# Side-chain swaps in a nanobody against a histidine kinase

Target, a histidine kinase or one domain of it: MKLPIIRQFYQTQTAENLEKTLEVLEAFSEFRGTTEEDLNVAGELITNICGALEVHQNVKNGQPERDALNAFAQKVLGSIDR

Starting nanobody, numbered sequentially along the chain: QVQLVESGGGLVQAGGSLRLSCAASGFRLISATAAWFRRAPGKEREFVAAILAGDGSTFYTDSVKGRFTISRDHAKNTVSLQMNSLRPEDTAVYYCATSSLRTWEDYWGQGTRVTVSA

A model of the two together, with the target as the first chain:
């Protein structure tokens, strides 16, 4: 994941557009003919877009954008200990 | 319905190798962090290895570094653990676990038993 990319997705795209894009990318992940390289790129995009959706939700709930970005990064790293 | 199924466990002599596999269904690993945990007899479950969602950065507990390798295959929707130079203290039930970036729900497999004899 890359926080500057997450911020740009958040700032330029609606939550609705981001959610639809996730659906398309997840469908792509099941297509025949994709390479592992294609799927790695898709996985990174999915991760950054999930971050942008989390930022949309947390900002809607009153969290400052910068705090929402940092919280997503820590949540991803924290998932390792589960 | 999400399901994680581990396979590849068994009995092996010390110094040997095993490859564990975790197959996910009802859920795409492309949007998740995946990990292996183990529980030895009489002990608490401990972290073994993880592979992060996105860039696939890997992390290992110290006792397995250089011997174990976690990997994933997005096309097959699987996570694997290659275990080399096995030791009796690696004997445990190994569990696959995932955390979705979409829901942050944790899913666990039923475990696969690994026994390493002297």
């Amino acid at each position: 994941m890359k926080l500057p990319i997450i911020r740009q997705f958040y700032q330029t795209q609606t939550a609705e557009n981001l959610e639809k894009t996730l659906e398309v990318l997840e469908a792509f992940s099941e297509f025949r003919g994709t390479t592992e390289e294609d799927l790695n790129v898709a996985g990174e995009l999915i991760t950054n877009i999930c971050g942008a959706l989390e930022v949309h939700q947390n900002v809607k709930n009153g969290q400052p954008e910068r705090d929402a970005l940092n919280a997503f990064a820590q949540k991803v790293l924290g998932s390792i200990d589960r | 319905q999400v399901q994680l199924v581990e396979s590849g466990g068994g009995l092996v002599q010390a110094g040997g190798s095993l490859r564990l596999s975790c197959a996910a269904s009802g859920f795409r690993l492309i949007s998740a962090t995946a990990a292996w945990f183990r529980r030895a007899p009489g002990k608490e479950r401990e972290f073994v290895a993880a592979i992060l969602a996105g860039d696939g950065s890997t992390f290992y507990t110290d006792s397995v570094k250089g011997r174990f390798t976690i990997s994933r295959d997005h096309a097959k929707n699987t996570v694997s653990l290659q275990m080399n130079s096995l030791r009796p203290e690696d004997t445990a039930v190994y569990y696959c676990a995932t955390s979705s970036l979409r829901t942050w729900e944790d899913y666990w497999g039923q475990g696969t038993r690994v026994t390493v004899s002297a």

All structures and outcomes are computed rather than measured, with each effect inferred by comparing predicted interfaces.

## Trial 1: D106R

With D106R in CDR3, predicted affinity increases. The aspartate forms a salt bridge with target R82, whereas the arginine hydrogen-bonds to the backbone of target S79, and binder F37 and F47 gain contact with target D81. The target's C-terminal tail may settle better against the nanobody, outweighing the lost charge pair. This design becomes the incumbent.

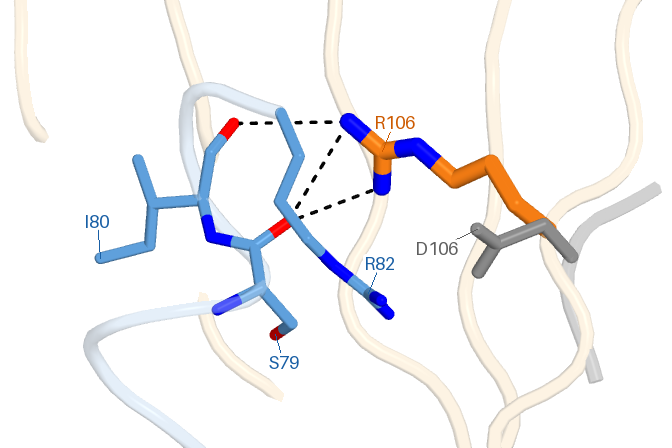
D106R, with the old side chain gray, the new one orange, and target S79, I80 and R82 blue. Dashes in these pictures mark polar contacts in a single prediction; the discussion ignores those that don't recur across predictions.

## Trial 2: G54T+D55E

G54T+D55E is predicted to bind more weakly than the incumbent. CDR2 gives up its backbone hydrogen bonds to target T47 and E44. Instead, T54 rests against target G43 and E44, and E55 bonds to the backbone of target M1. Glycine may allow a turn that threonine disfavors, although neither swap is tested alone.

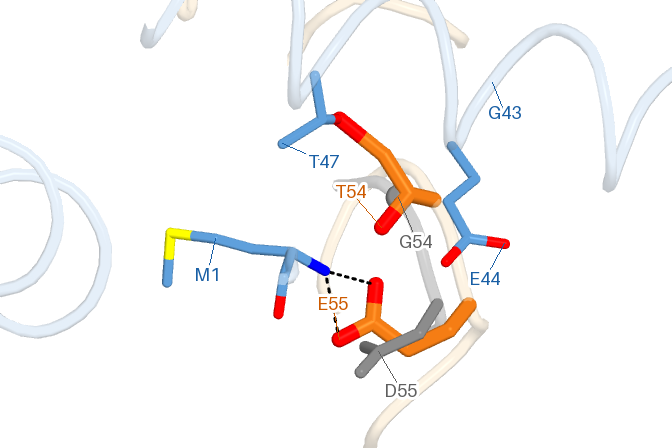
G54T+D55E beside target M1, G43, E44 and T47.

## Trial 3: D55F+W104V

D55F+W104V is expected to reduce affinity. Binder F55 keeps the backbone bond to target E44 and adds contact with target N40 and V41. In CDR3, W104 hydrogen-bonds to target E54 and covers target F72, K75 and V76, but valine reaches only K75. That lost coverage is the likelier cost.

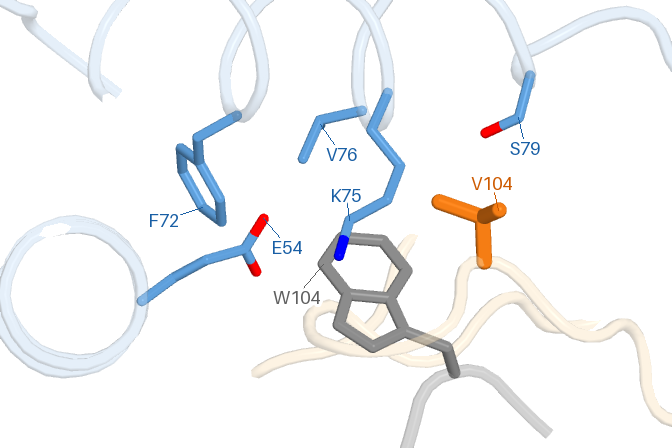
W104V with target E54, F72, K75, V76 and S79.

## Trial 4: S31G

S31G leaves predicted affinity about the same, and the incumbent stays. This CDR1 serine only grazes target E26 and I46, and glycine still brushes I46, so the hydroxyl seems to contribute little.

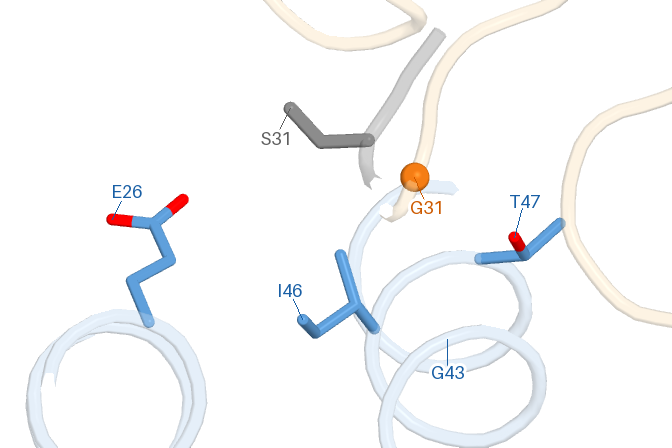
S31G near target E26, G43, I46 and T47.

## Trial 5: R28Q+L52W

For R28Q+L52W, predicted binding is much weaker. Binder position 28 trades a hydrogen bond to the backbone of target S29 for one to target E30. In CDR2, L52 touches target I80, while tryptophan lies against target M1 and V76. Framework H74 also loses its bonds to target E36 and N40, suggesting that the bulky ring may shift the whole nanobody.

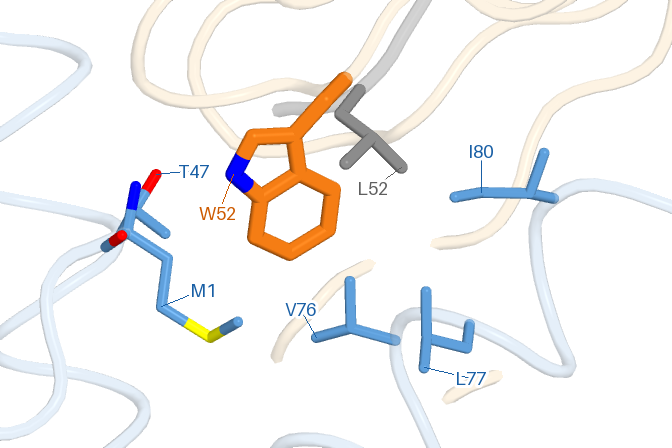
L52W among target M1, T47, V76, L77 and I80.

## Trial 6: L52N+R106D

Predicted affinity decreases sharply with L52N+R106D. Binder N52 loses the leucine's contact with target I80, and D106 loses the bond to target S79 without recovering its original salt bridge. Framework F47 also leaves target I80 and D81. Undoing the first trial's swap probably explains part of the drop.

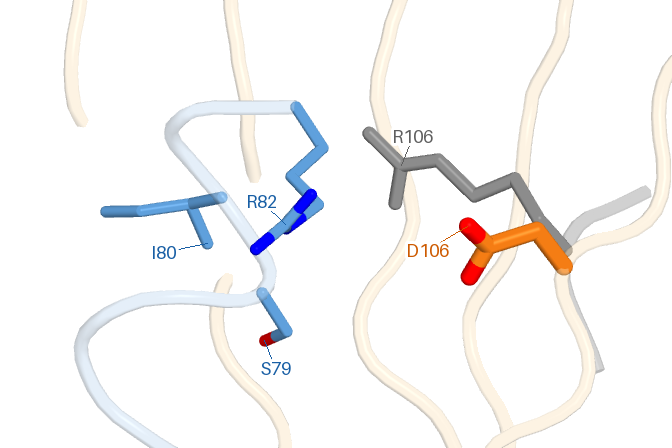
R106D beside target S79, I80 and R82.

## Trial 7: S31T

S31T is predicted to bind about as tightly as the incumbent and is not kept. Threonine, a methyl group larger, makes fuller contact with target E26 than serine does, apparently to little effect.

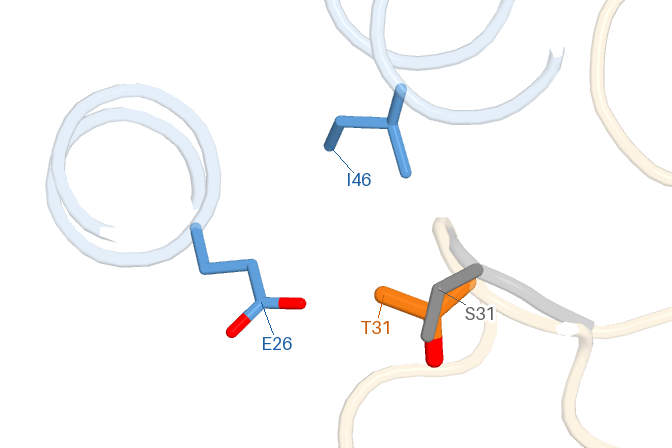
S31T with target E26 and I46.

## Trial 8: S31G+S99R

S31G+S99R is expected to enhance affinity and becomes the incumbent. Where S99 in CDR3 scarcely reaches target S79, arginine lies along it and hydrogen-bonds to the backbone of target R82. Binder L101 gains contact with target V76, though binder R106 loses its bond to S79. Since S31G alone is neutral, the gain probably comes from R99 securing the tail.

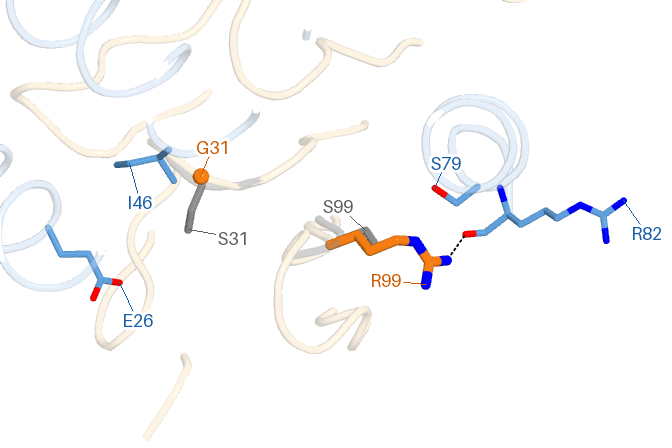
S31G+S99R with target E26, I46, S79 and R82.

## Trial 9: L52P+R106D

L52P+R106D is predicted to bind far more weakly. Proline gives up most of the leucine's contact with target V76 and I80. Binder D106 touches I80 but lacks the arginine's bonds to the backbone of target I80 and R82, as expected of a carboxylate that cannot donate hydrogen bonds. Binder F47 and F59 also lose I80. Either swap could be responsible.

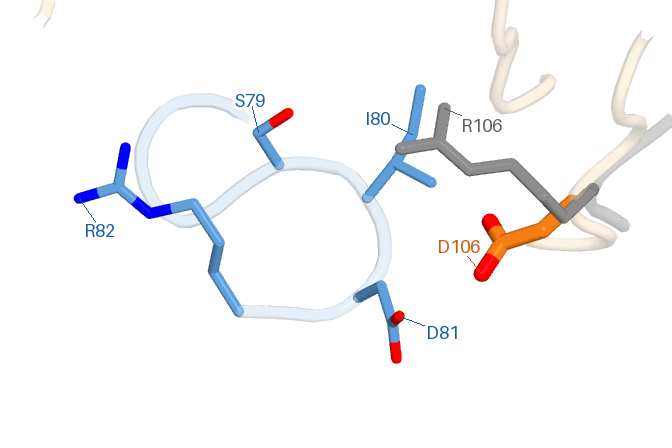
R106D alongside target S79, I80, D81 and R82.

## Trial 10: A53V+R102I

With A53V+R102I, predicted binding is stronger, and both swaps pass into the incumbent. The local contacts do not explain why: binder V53 has no stable partner, and I102 meets target L22 and C50 just as arginine does. Elsewhere, binder R28 gains a hydrogen bond to target S29 and a salt bridge to target E30, while binder I30 loses target L39 and A42.

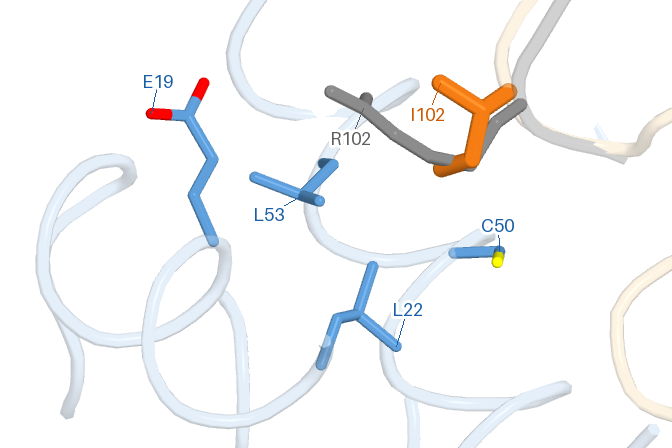
R102I among target E19, L22, C50 and L53.

## Trial 11: L52N+I102R

Predicted affinity is essentially unchanged by L52N+I102R, so the incumbent stands. Binder L52 now sits against target T47 and V76, and asparagine replaces those contacts with a hydrogen bond to T47. Binder R102 keeps target L22 and C50, adds L53 and pairs with target E19. Asparagine may be tolerable when it finds a polar partner, or the swaps may offset each other.

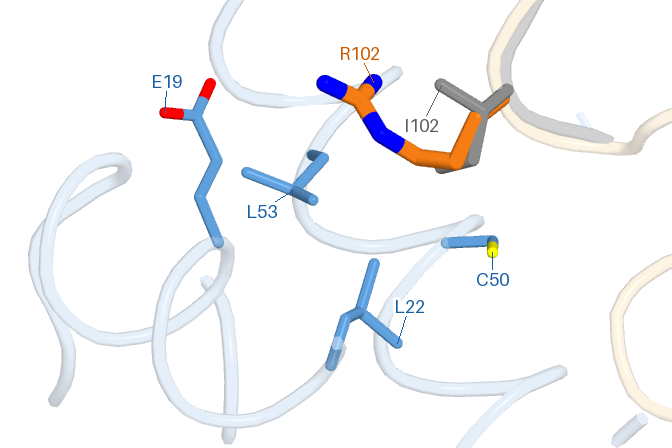
I102R among target E19, L22, C50 and L53.

## Trial 12: D55V+W104Q

D55V+W104Q is expected to reduce affinity greatly. Binder position 55 exchanges a bond to the backbone of target M1 for contact with target E44 and T47. Of the tryptophan's patch on target F72, K75 and V76, glutamine only skims K75, and binder R99 lets go of the tail. The indole may help position CDR3 as well as bury surface.

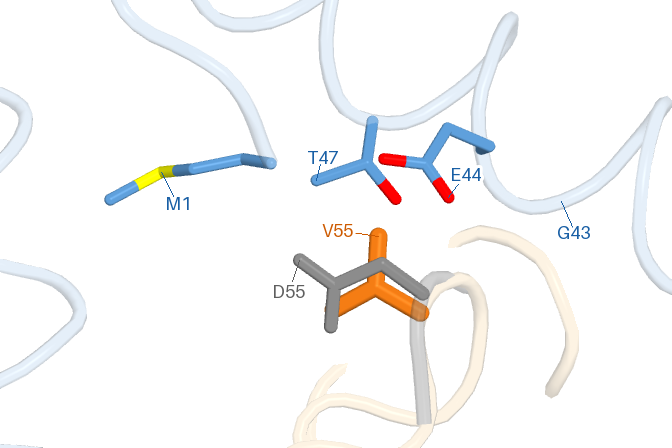
D55V near target M1, G43, E44 and T47.

## Trial 13: R28K+L52S

With R28K+L52S, predicted affinity decreases steeply. Lysine preserves the salt bridge to target E30 but not the arginine's hydrogen bonds to target S29. Serine loses target V76 and hardly reaches target T47. Charge alone may be insufficient at binder position 28, or serine too small at 52; the trial cannot separate these.

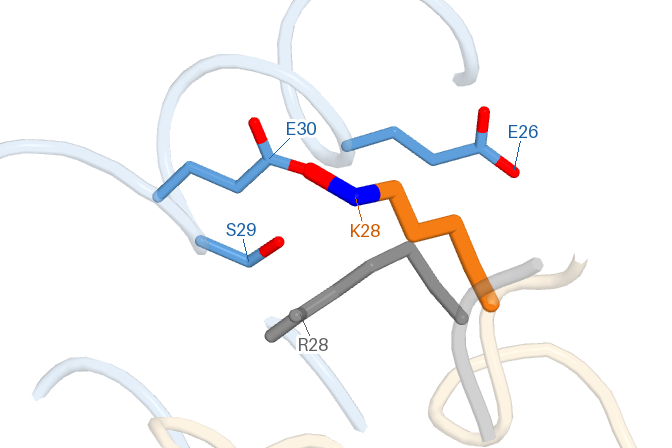
R28K beside target E26, S29 and E30.

## Trial 14: I30P+G31L

I30P+G31L makes no appreciable difference to predicted binding and is not carried forward. Proline keeps target G43 and I46 but loses S29, to which binder R28 also stops hydrogen-bonding. Leucine spreads across target L22, E26 and I46, where glycine offers almost nothing. Gains and losses within CDR1 plausibly cancel.

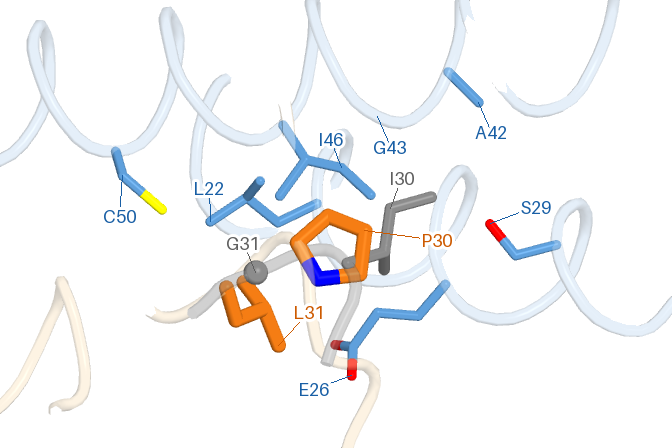
I30P+G31L with target residues including L22, E26, S29, G43 and I46.

## Trial 15: T33M+W104N

Predicted binding is far weaker for T33M+W104N. Methionine retains the threonine's contact with target I80 and adds target V76. Asparagine hydrogen-bonds to target K75 but abandons the tryptophan's contacts with F72 and V76. Again, a smaller residue seems a poor substitute for a broad ring on this target helix.

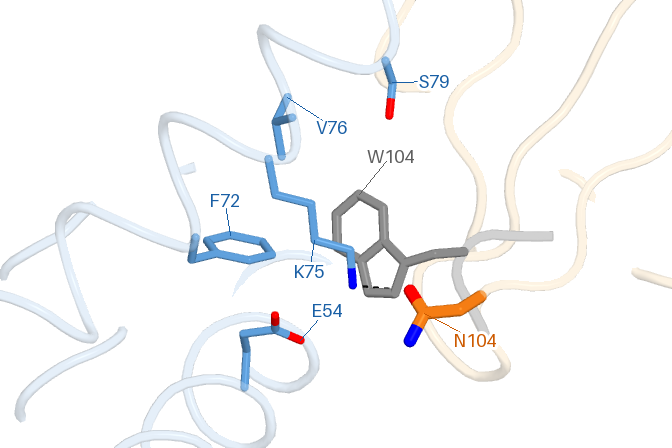
W104N with target E54, F72, K75, V76 and S79.

## Trial 16: A35Y+R106L

A35Y+R106L is predicted to bind much more weakly. Tyrosine engages target S79 and I80, where alanine only brushes I80. Leucine, however, cannot make the arginine's bond to the backbone of target R82, and framework F37 and F47 lose target D81. The tail may be displaced by the ring, released by the loss of arginine, or both.

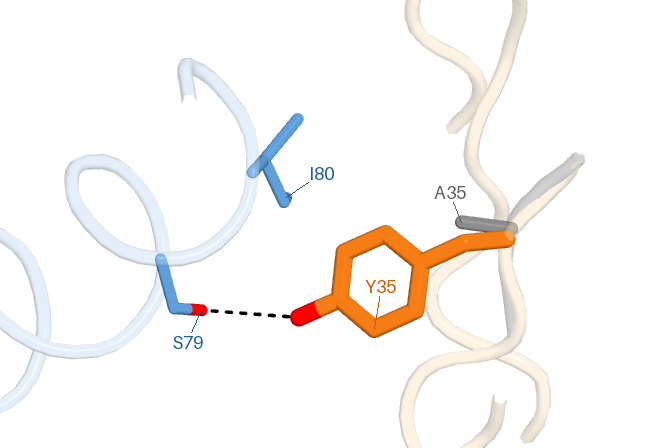
A35Y beside target S79 and I80.

## Trial 17: R99T+R106T

With R99T+R106T, predicted affinity decreases. Both threonines hydrogen-bond to target R82, but the arginines' bonds to its backbone are gone. Binder F37 also loses target D81, and binder I102 loses target C50. Long, positive side chains may better suit a tail that carries an aspartate and exposed carbonyls.

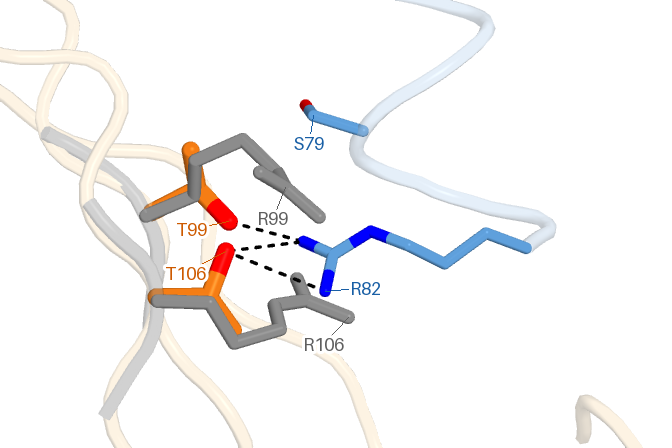
R99T+R106T with target S79 and R82.

## The design with S31G+A53V+S99R+R102I+D106R

The best design is the incumbent from trial 10, predicted to bind far more tightly than the start, with a confidently modelled interface.

Final nanobody: QVQLVESGGGLVQAGGSLRLSCAASGFRLIGATAAWFRRAPGKEREFVAAILVGDGSTFYTDSVKGRFTISRDHAKNTVSLQMNSLRPEDTAVYYCATRSLITWERYWGQGTRVTVSA

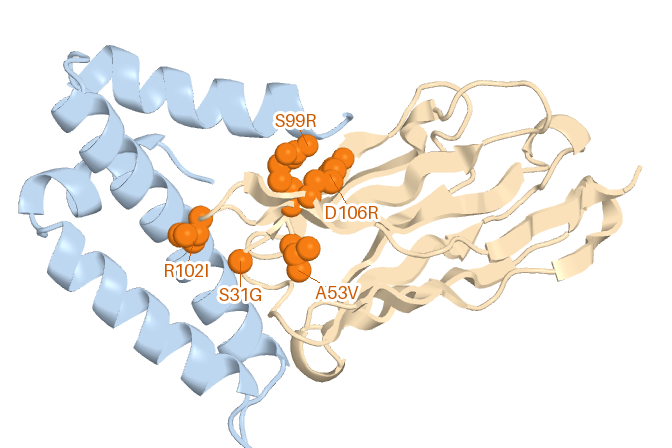
The final complex, with the target pale blue, the binder pale orange and the side chains that differ from the start as orange spheres.

## What this target wants from a binder

The predictions favor arginine at binder positions 99 and 106, donating hydrogen bonds to the backbone of the target's tail. These are the best-isolated gains, though the tail could behave differently if the chain continues in the full protein. Binder T33, F37, F47, A50 and F59 cradle the same end of the target.

They also favor a large aromatic at binder position 104, over target F72, K75 and V76, and leucine at 52, against target T47 and V76. Binder R28 supplies charge and hydrogen bonds at target S29 and E30, while binder G54 lets the CDR2 backbone approach target E44. These preferences rest on paired swaps, so they are less certain. Binder I30, L101 and I102 add nonpolar contact, although positions 30, 31 and 102 appear more permissive.

The predictions disfavor designs that shrink binder W104, give up R106, or put tryptophan, proline or serine at 52. A new contact is no guarantee of stronger predicted binding, particularly when the hold on the target's last helix and tail loosens along with it.